The target is the ribosomal processing cysteine protease Prp from Eubacteriales.

Target sequence: MLTARFKLDRQDRVVSFHLDGHAGTAVKGENIICAAASAIAQTAIGSLQDIARIEPDYQAEDGLIRCQVLYNSEDRDQLIQAASLMGSVRIGCMQLEDSYGSQYITCIDER

Starting antibody Fv, numbered sequentially along each chain: VH: EVQLVQSGAEVKKPGDSLKISCKGSGYTFTDFFIGWVRQKPGKGLEWMGIINPHSGRARYSPSSLGQVSISVDKSISTAYLQWSSLKASDTAMYYCAREIDPEEAGPDSHALAYWGQGTLVTVSS VL: QSVLTQPPSVSAAPGQKVTISCSGSNSNIGLRLVSWYQQLPETAPKLLIYEDNKRPSGIPDRFSGSKSGTSATLGITGLQTGDEADYYCGTDPHGGKEGVFGTGTKVTVL

All structures and changes in binding described here are predictions, not measurements.

Round 1 makes the light-chain substitution G96N in CDR-L3, and predicted binding is improved. The starting design cannot be placed reliably on the target, whereas the variant can. Asn96 itself makes no lasting contact, so the contacts do not explain the gain. The variant becomes the parent, the best design so far and the basis for further substitutions.

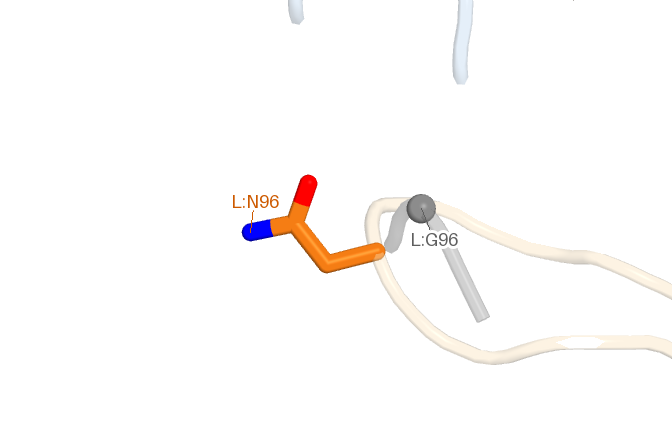
Light-chain G96N, with old side chains gray, new ones orange and target residues blue, though none is close enough to be drawn here. Throughout, dashed lines are the polar contacts of just the one model drawn; the text counts only contacts that most of the models share.

Round 2 combines heavy-chain R57S, R59S and G106P with light-chain G95S, and ranks far worse, with no dependable binding pose. In the parent's CDR-H2, Arg57 lies against target Met94 and Asp98 and forms salt bridges with Glu97 and Asp98, while Arg59 hydrogen-bonds to the Asp98 backbone. Heavy-chain Gly106 grazes target Lys28, and the backbone of light-chain Gly95 hydrogen-bonds to target Ser99. Losing positive charge beside an acidic stretch of helix is a plausible cause, though no substitution is isolated.

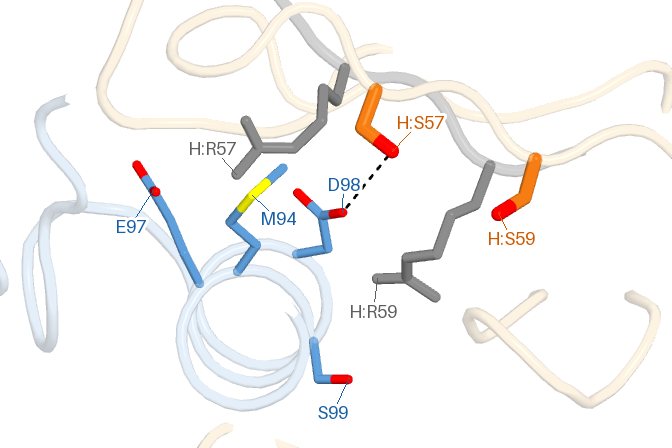
Heavy-chain R57S and R59S with target Met94, Glu97, Asp98 and Ser99.

In round 3, heavy-chain F33R, N52S and P102S accompany light-chain G95R. The modelled interface deteriorates sharply, leaving the placement uncertain. In the parent's heavy chain, Phe33 of CDR-H1 rests on target Asp98, Ser99 and Gly101, Asn52 of CDR-H2 hydrogen-bonds to Ser102, and Pro102 of CDR-H3 meets Gln103. The substitutions probably disturb the fit where the target helix runs into a loop.

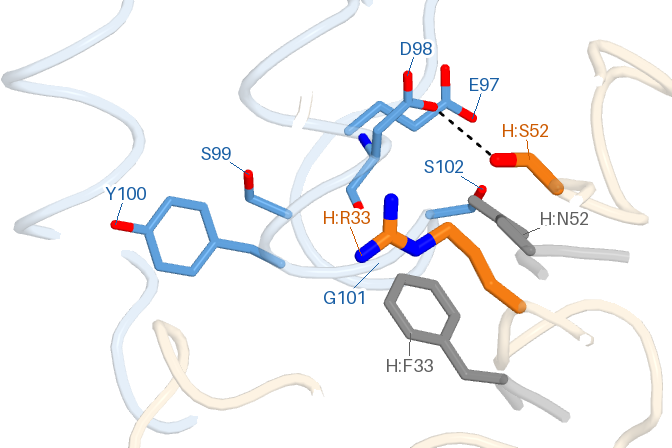
Heavy-chain F33R and N52S beside target Glu97 through Ser102.

Round 4 introduces heavy-chain S55I and D108Y with light-chain H94N and G95P. Predicted binding is greatly reduced, and no clear pose emerges. The parent's Ser55 only skims target Glu97 and Asp98, as its Asp108 does Tyr100. Light-chain His94 is more engaged, touching target Ser99 and Tyr100 and hydrogen-bonding to the Ser99 backbone. Proline restricts the backbone and lacks an amide hydrogen, so it could also compromise the neighbouring bond from position 95.

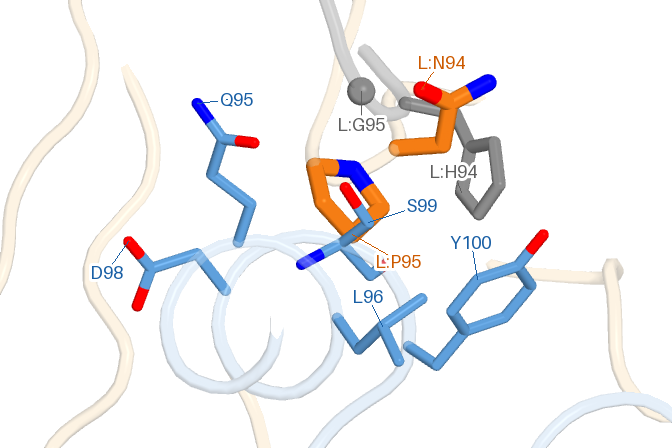
Light-chain G95P and H94N, overlaid on the parent's pose, with target Gln95, Leu96, Ser99 and Tyr100.

Round 5 pairs heavy-chain D108I with light-chain G95S, and the modelled interaction gets much weaker. Asp108's marginal contact with target Tyr100 and Gly95's backbone bond to target Ser99 hardly explain this, since serine could in principle keep that bond. The variant's pose is too uncertain to show what changes.

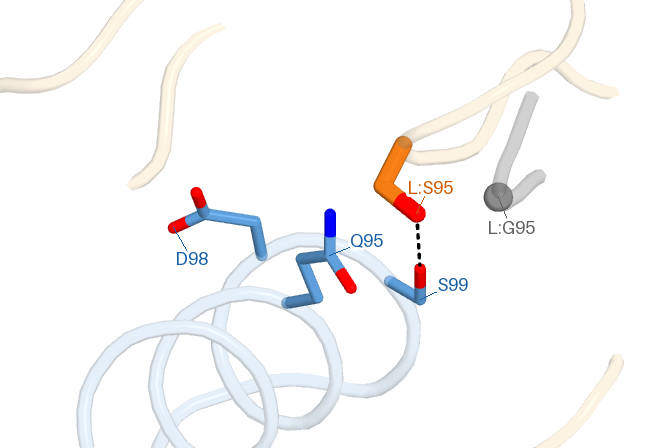
Light-chain G95S near target Gln95, Asp98 and Ser99.

Heavy-chain F33W, E103Q and P107K, together with light-chain G95N in round 6, are predicted to impair binding severely. The variant has no settled position on the target. In the parent's CDR-H3, Glu103 has no persistent partner, but Pro107 sits against target Gly29, Tyr100 and Tyr104. Lysine may suit this aromatic patch poorly, and tryptophan may crowd the helix end that heavy-chain Phe33 covers.

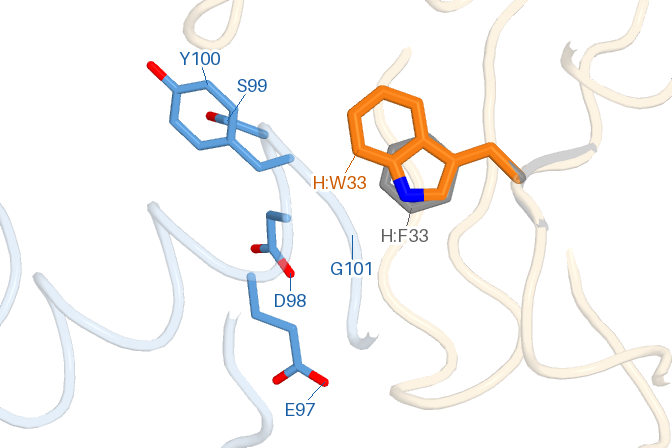
Heavy-chain F33W, overlaid on the parent's pose, with target Glu97 through Gly101.

Round 7 tries heavy-chain T30D and P107M, and predicted binding is essentially unchanged. Position 30 in CDR-H1 holds no steady contact as either residue. Met107 keeps proline's partners and also reaches target Ile33. A flexible nonpolar side chain seems to be tolerated here, but the pair brings no net gain and is not carried forward.

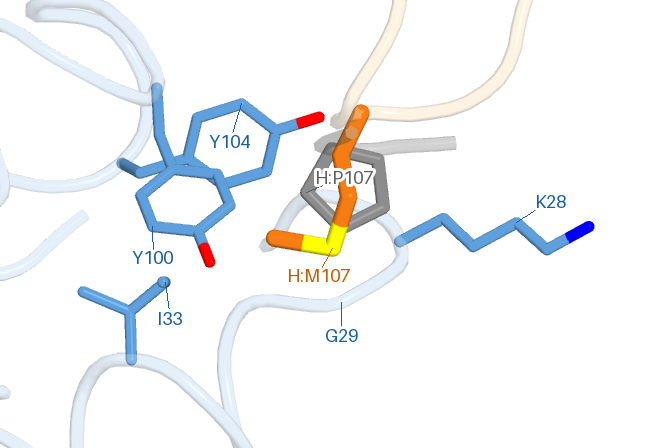
Heavy-chain P107M among target Gly29, Ile33, Tyr100 and Tyr104.

Round 8 brings heavy-chain F33L, R57A and H110N together with light-chain K54A, and ranks far worse, without a reliable pose. Removing CDR-L2 Lys54 might ease repulsion from target Lys28. However, the heavy chain gives up the Phe33 ring, the Arg57 charge and His110, which hydrogen-bonds from CDR-H3 to the backbone of target Ser99. These losses presumably outweigh any relief.

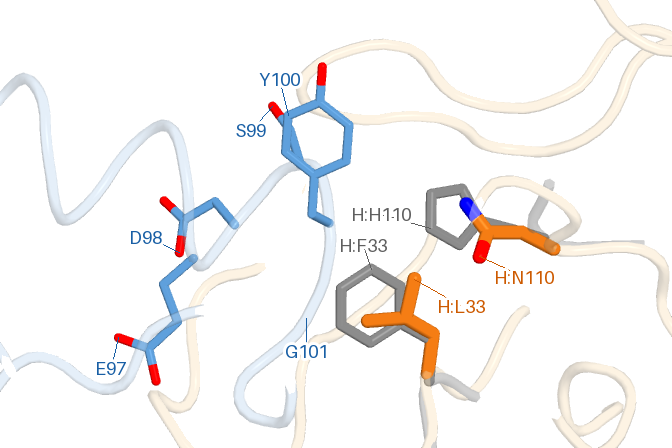
Heavy-chain F33L and H110N, overlaid on the parent's pose, with target Glu97 through Gly101.

With heavy-chain F33N and light-chain G95N in round 9, the modelled interface deteriorates greatly and loses its defined geometry. Both original residues meet target Ser99, Phe33 through packing and Gly95 through its backbone. Small, polar asparagine is probably a poor substitute for a broad aromatic face, although either substitution could be responsible.

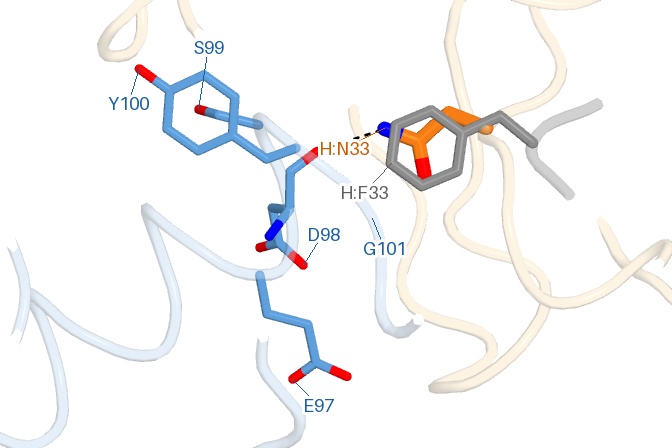
Heavy-chain F33N beside target Glu97 through Gly101.

Round 10 makes light-chain H94F and G95F, and the modelled interaction gets much stronger. Phe94 gives up histidine's hydrogen bond but still lies against target Ser99 and Tyr100. Phe95 retains the backbone bond to Ser99 and adds packing against target Gln95, Leu96, Ser99 and Tyr100. Elsewhere, heavy-chain Asn52 and Ser55 gain hydrogen bonds to target Asp98.

The rings probably cover nonpolar surface on the helix and help seat the whole Fv, though the credit belongs to the pair. Light-chain position 95 evidently does not require glycine, despite the earlier losses involving it. This variant becomes the parent.

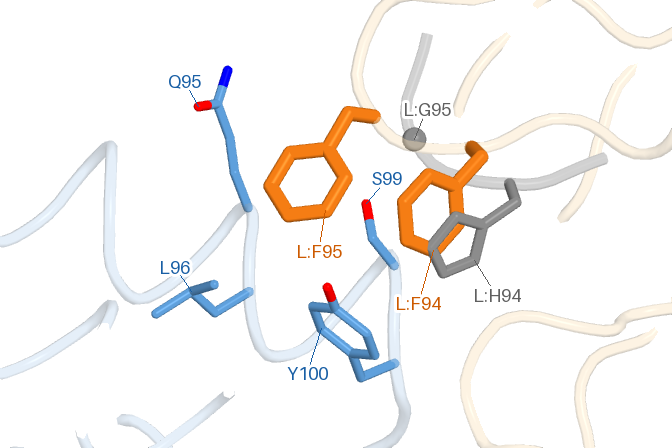
Light-chain G95F and H94F with target Gln95, Leu96, Ser99 and Tyr100.

Heavy-chain F32H and A105G, in round 11, leave predicted binding about the same. Neither position, in CDR-H1 and CDR-H3 respectively, engages the target consistently before or after substitution, which fits the neutral result. The parent is retained.

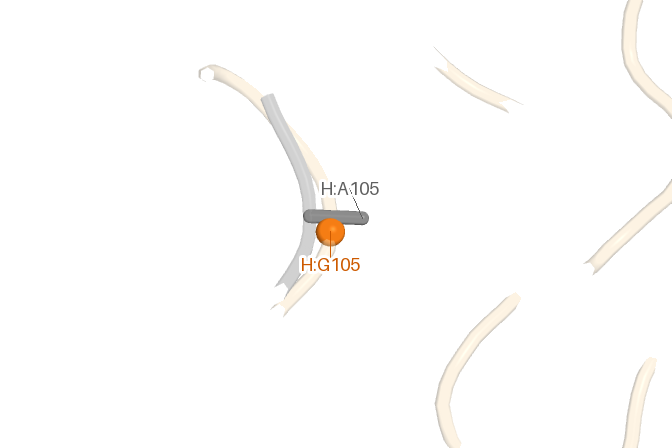
Heavy-chain A105G, with no target residue near enough to be drawn.

Round 12 combines heavy-chain R57E and D108S with light-chain F94M and F95S. Predicted binding is sharply reduced, and the variant cannot be positioned with confidence. Glutamate replaces the salt-bridging arginine and would be expected to repel target Glu97 and Asp98. CDR-L3 also loses its rings against the helix, while heavy-chain Asp108 has only a glancing contact to lose. Charge reversal and lost packing may both contribute.

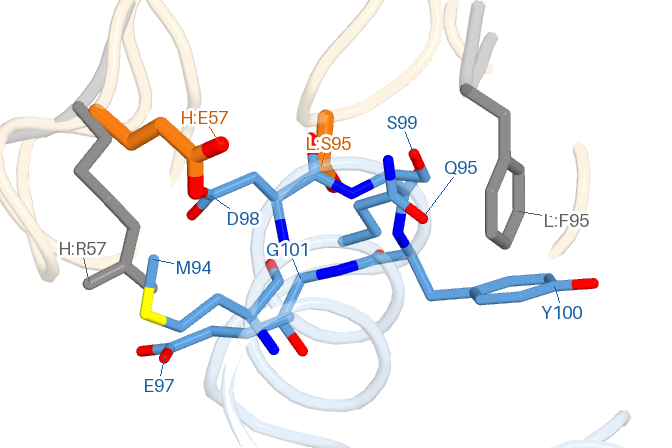
Light-chain F95S and heavy-chain R57E, overlaid on the parent's pose, with target Met94, Gln95 and Glu97 through Gly101.

In round 13, heavy-chain F32H, R59N and P107M with light-chain K97F are predicted to improve binding. Pro107 in this parent touches target Tyr100 and Tyr104, and Met107 extends that patch to Gly29 and Ile33. Asn59 only brushes target Asp98, losing arginine's hydrogen bond to its backbone. Heavy-chain position 32 and light-chain position 97 make no stable contact before or after. Broader packing may help, but P107M brings no gain in the setting of round 7, so the cause remains unresolved. All four substitutions pass into the new parent.

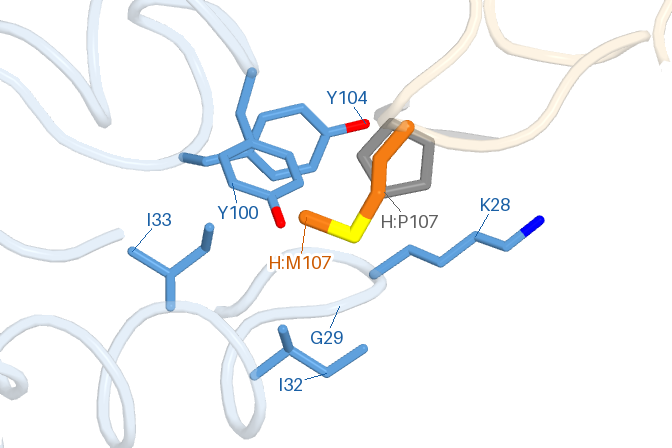
Heavy-chain P107M with target Gly29, Ile32, Ile33, Tyr100 and Tyr104.

Round 14 tests heavy-chain N52S alone, and it ranks far worse. Asn52 hydrogen-bonds to target Asp98 and Ser102, whereas the shorter serine scarcely reaches Ser102. Heavy-chain Ser55 also loses its bond to Asp98. The asparagine amide appears to span the target's helix and loop while supporting its CDR-H2 neighbour, and the parent keeps it.

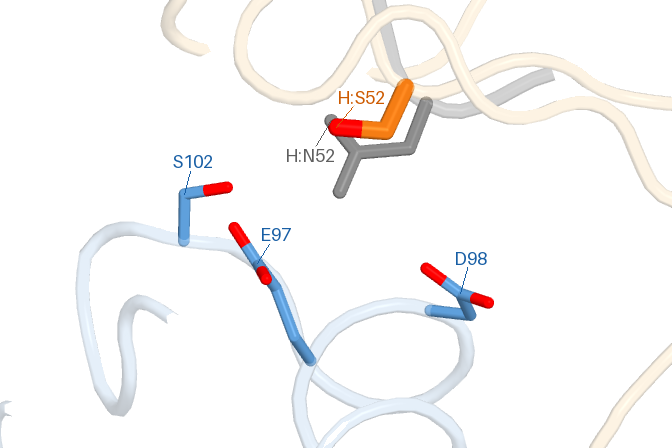
Heavy-chain N52S with target Glu97, Asp98 and Ser102.

Round 15 makes heavy-chain N52L, and the modelled interaction gets far weaker. Leucine settles against target Glu97, Gly101 and Ser102, and heavy-chain Phe33 gains contact with target Tyr100. Yet the hydrogen bonds of Asn52 vanish, along with that from heavy-chain Ser55 to target Asp98. Because leucine is roughly asparagine's size, the result suggests that packing cannot replace correctly placed polar groups here.

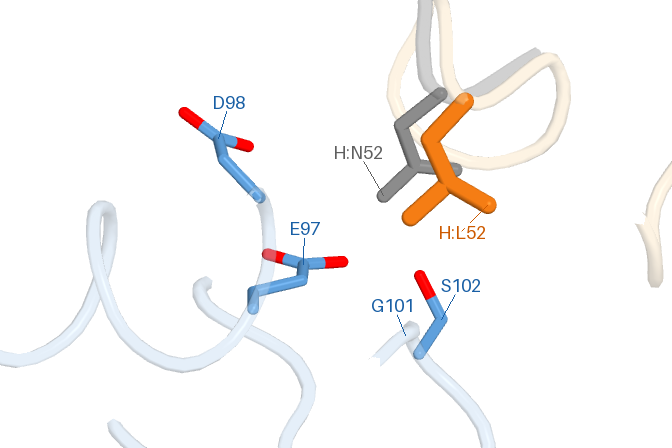
Heavy-chain N52L with target Glu97, Asp98, Gly101 and Ser102.

The best design overall comes from round 13. It carries heavy-chain F32H, R59N and P107M and light-chain H94F, G95F, G96N and K97F, ranks far better than the start, and has a confidently predicted interface.

Its sequence: VH: EVQLVQSGAEVKKPGDSLKISCKGSGYTFTDHFIGWVRQKPGKGLEWMGIINPHSGRANYSPSSLGQVSISVDKSISTAYLQWSSLKASDTAMYYCAREIDPEEAGMDSHALAYWGQGTLVTVSS VL: QSVLTQPPSVSAAPGQKVTISCSGSNSNIGLRLVSWYQQLPETAPKLLIYEDNKRPSGIPDRFSGSKSGTSATLGITGLQTGDEADYYCGTDPFFNFEGVFGTGTKVTVL

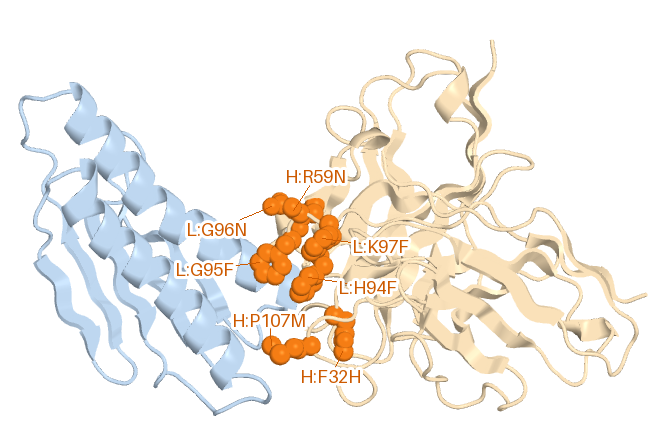
The whole final complex, with the target pale blue, the binder pale orange and side chains that differ from the start as orange spheres.

The predictions favor a binder that grips the target helix from Met94 to Tyr100 and the loop just beyond it. In the light chain, they favor aromatic rings at positions 94 and 95, with the backbone of 95 hydrogen-bonded to target Ser99. Light-chain Asn96 also helps, without a steady contact.

In the heavy chain, the clearest preference is for the amide of Asn52, bridging target Asp98 and Ser102 alongside polar His54 and Ser55. The models also retain positively charged Arg57 against target Glu97 and Asp98, aromatic Phe33 over the helix end, and His110 bonded to the target's Ser99 backbone, although these are varied only in combination. Nonpolar methionine or proline at heavy-chain position 107 suits target Tyr100 and Tyr104.

The predictions argue most directly against shortening heavy-chain Asn52 or making it nonpolar. With less certainty, they disfavor removing or reversing the charge at heavy-chain position 57, replacing heavy-chain Phe33, and putting a polar residue or proline at light-chain position 95.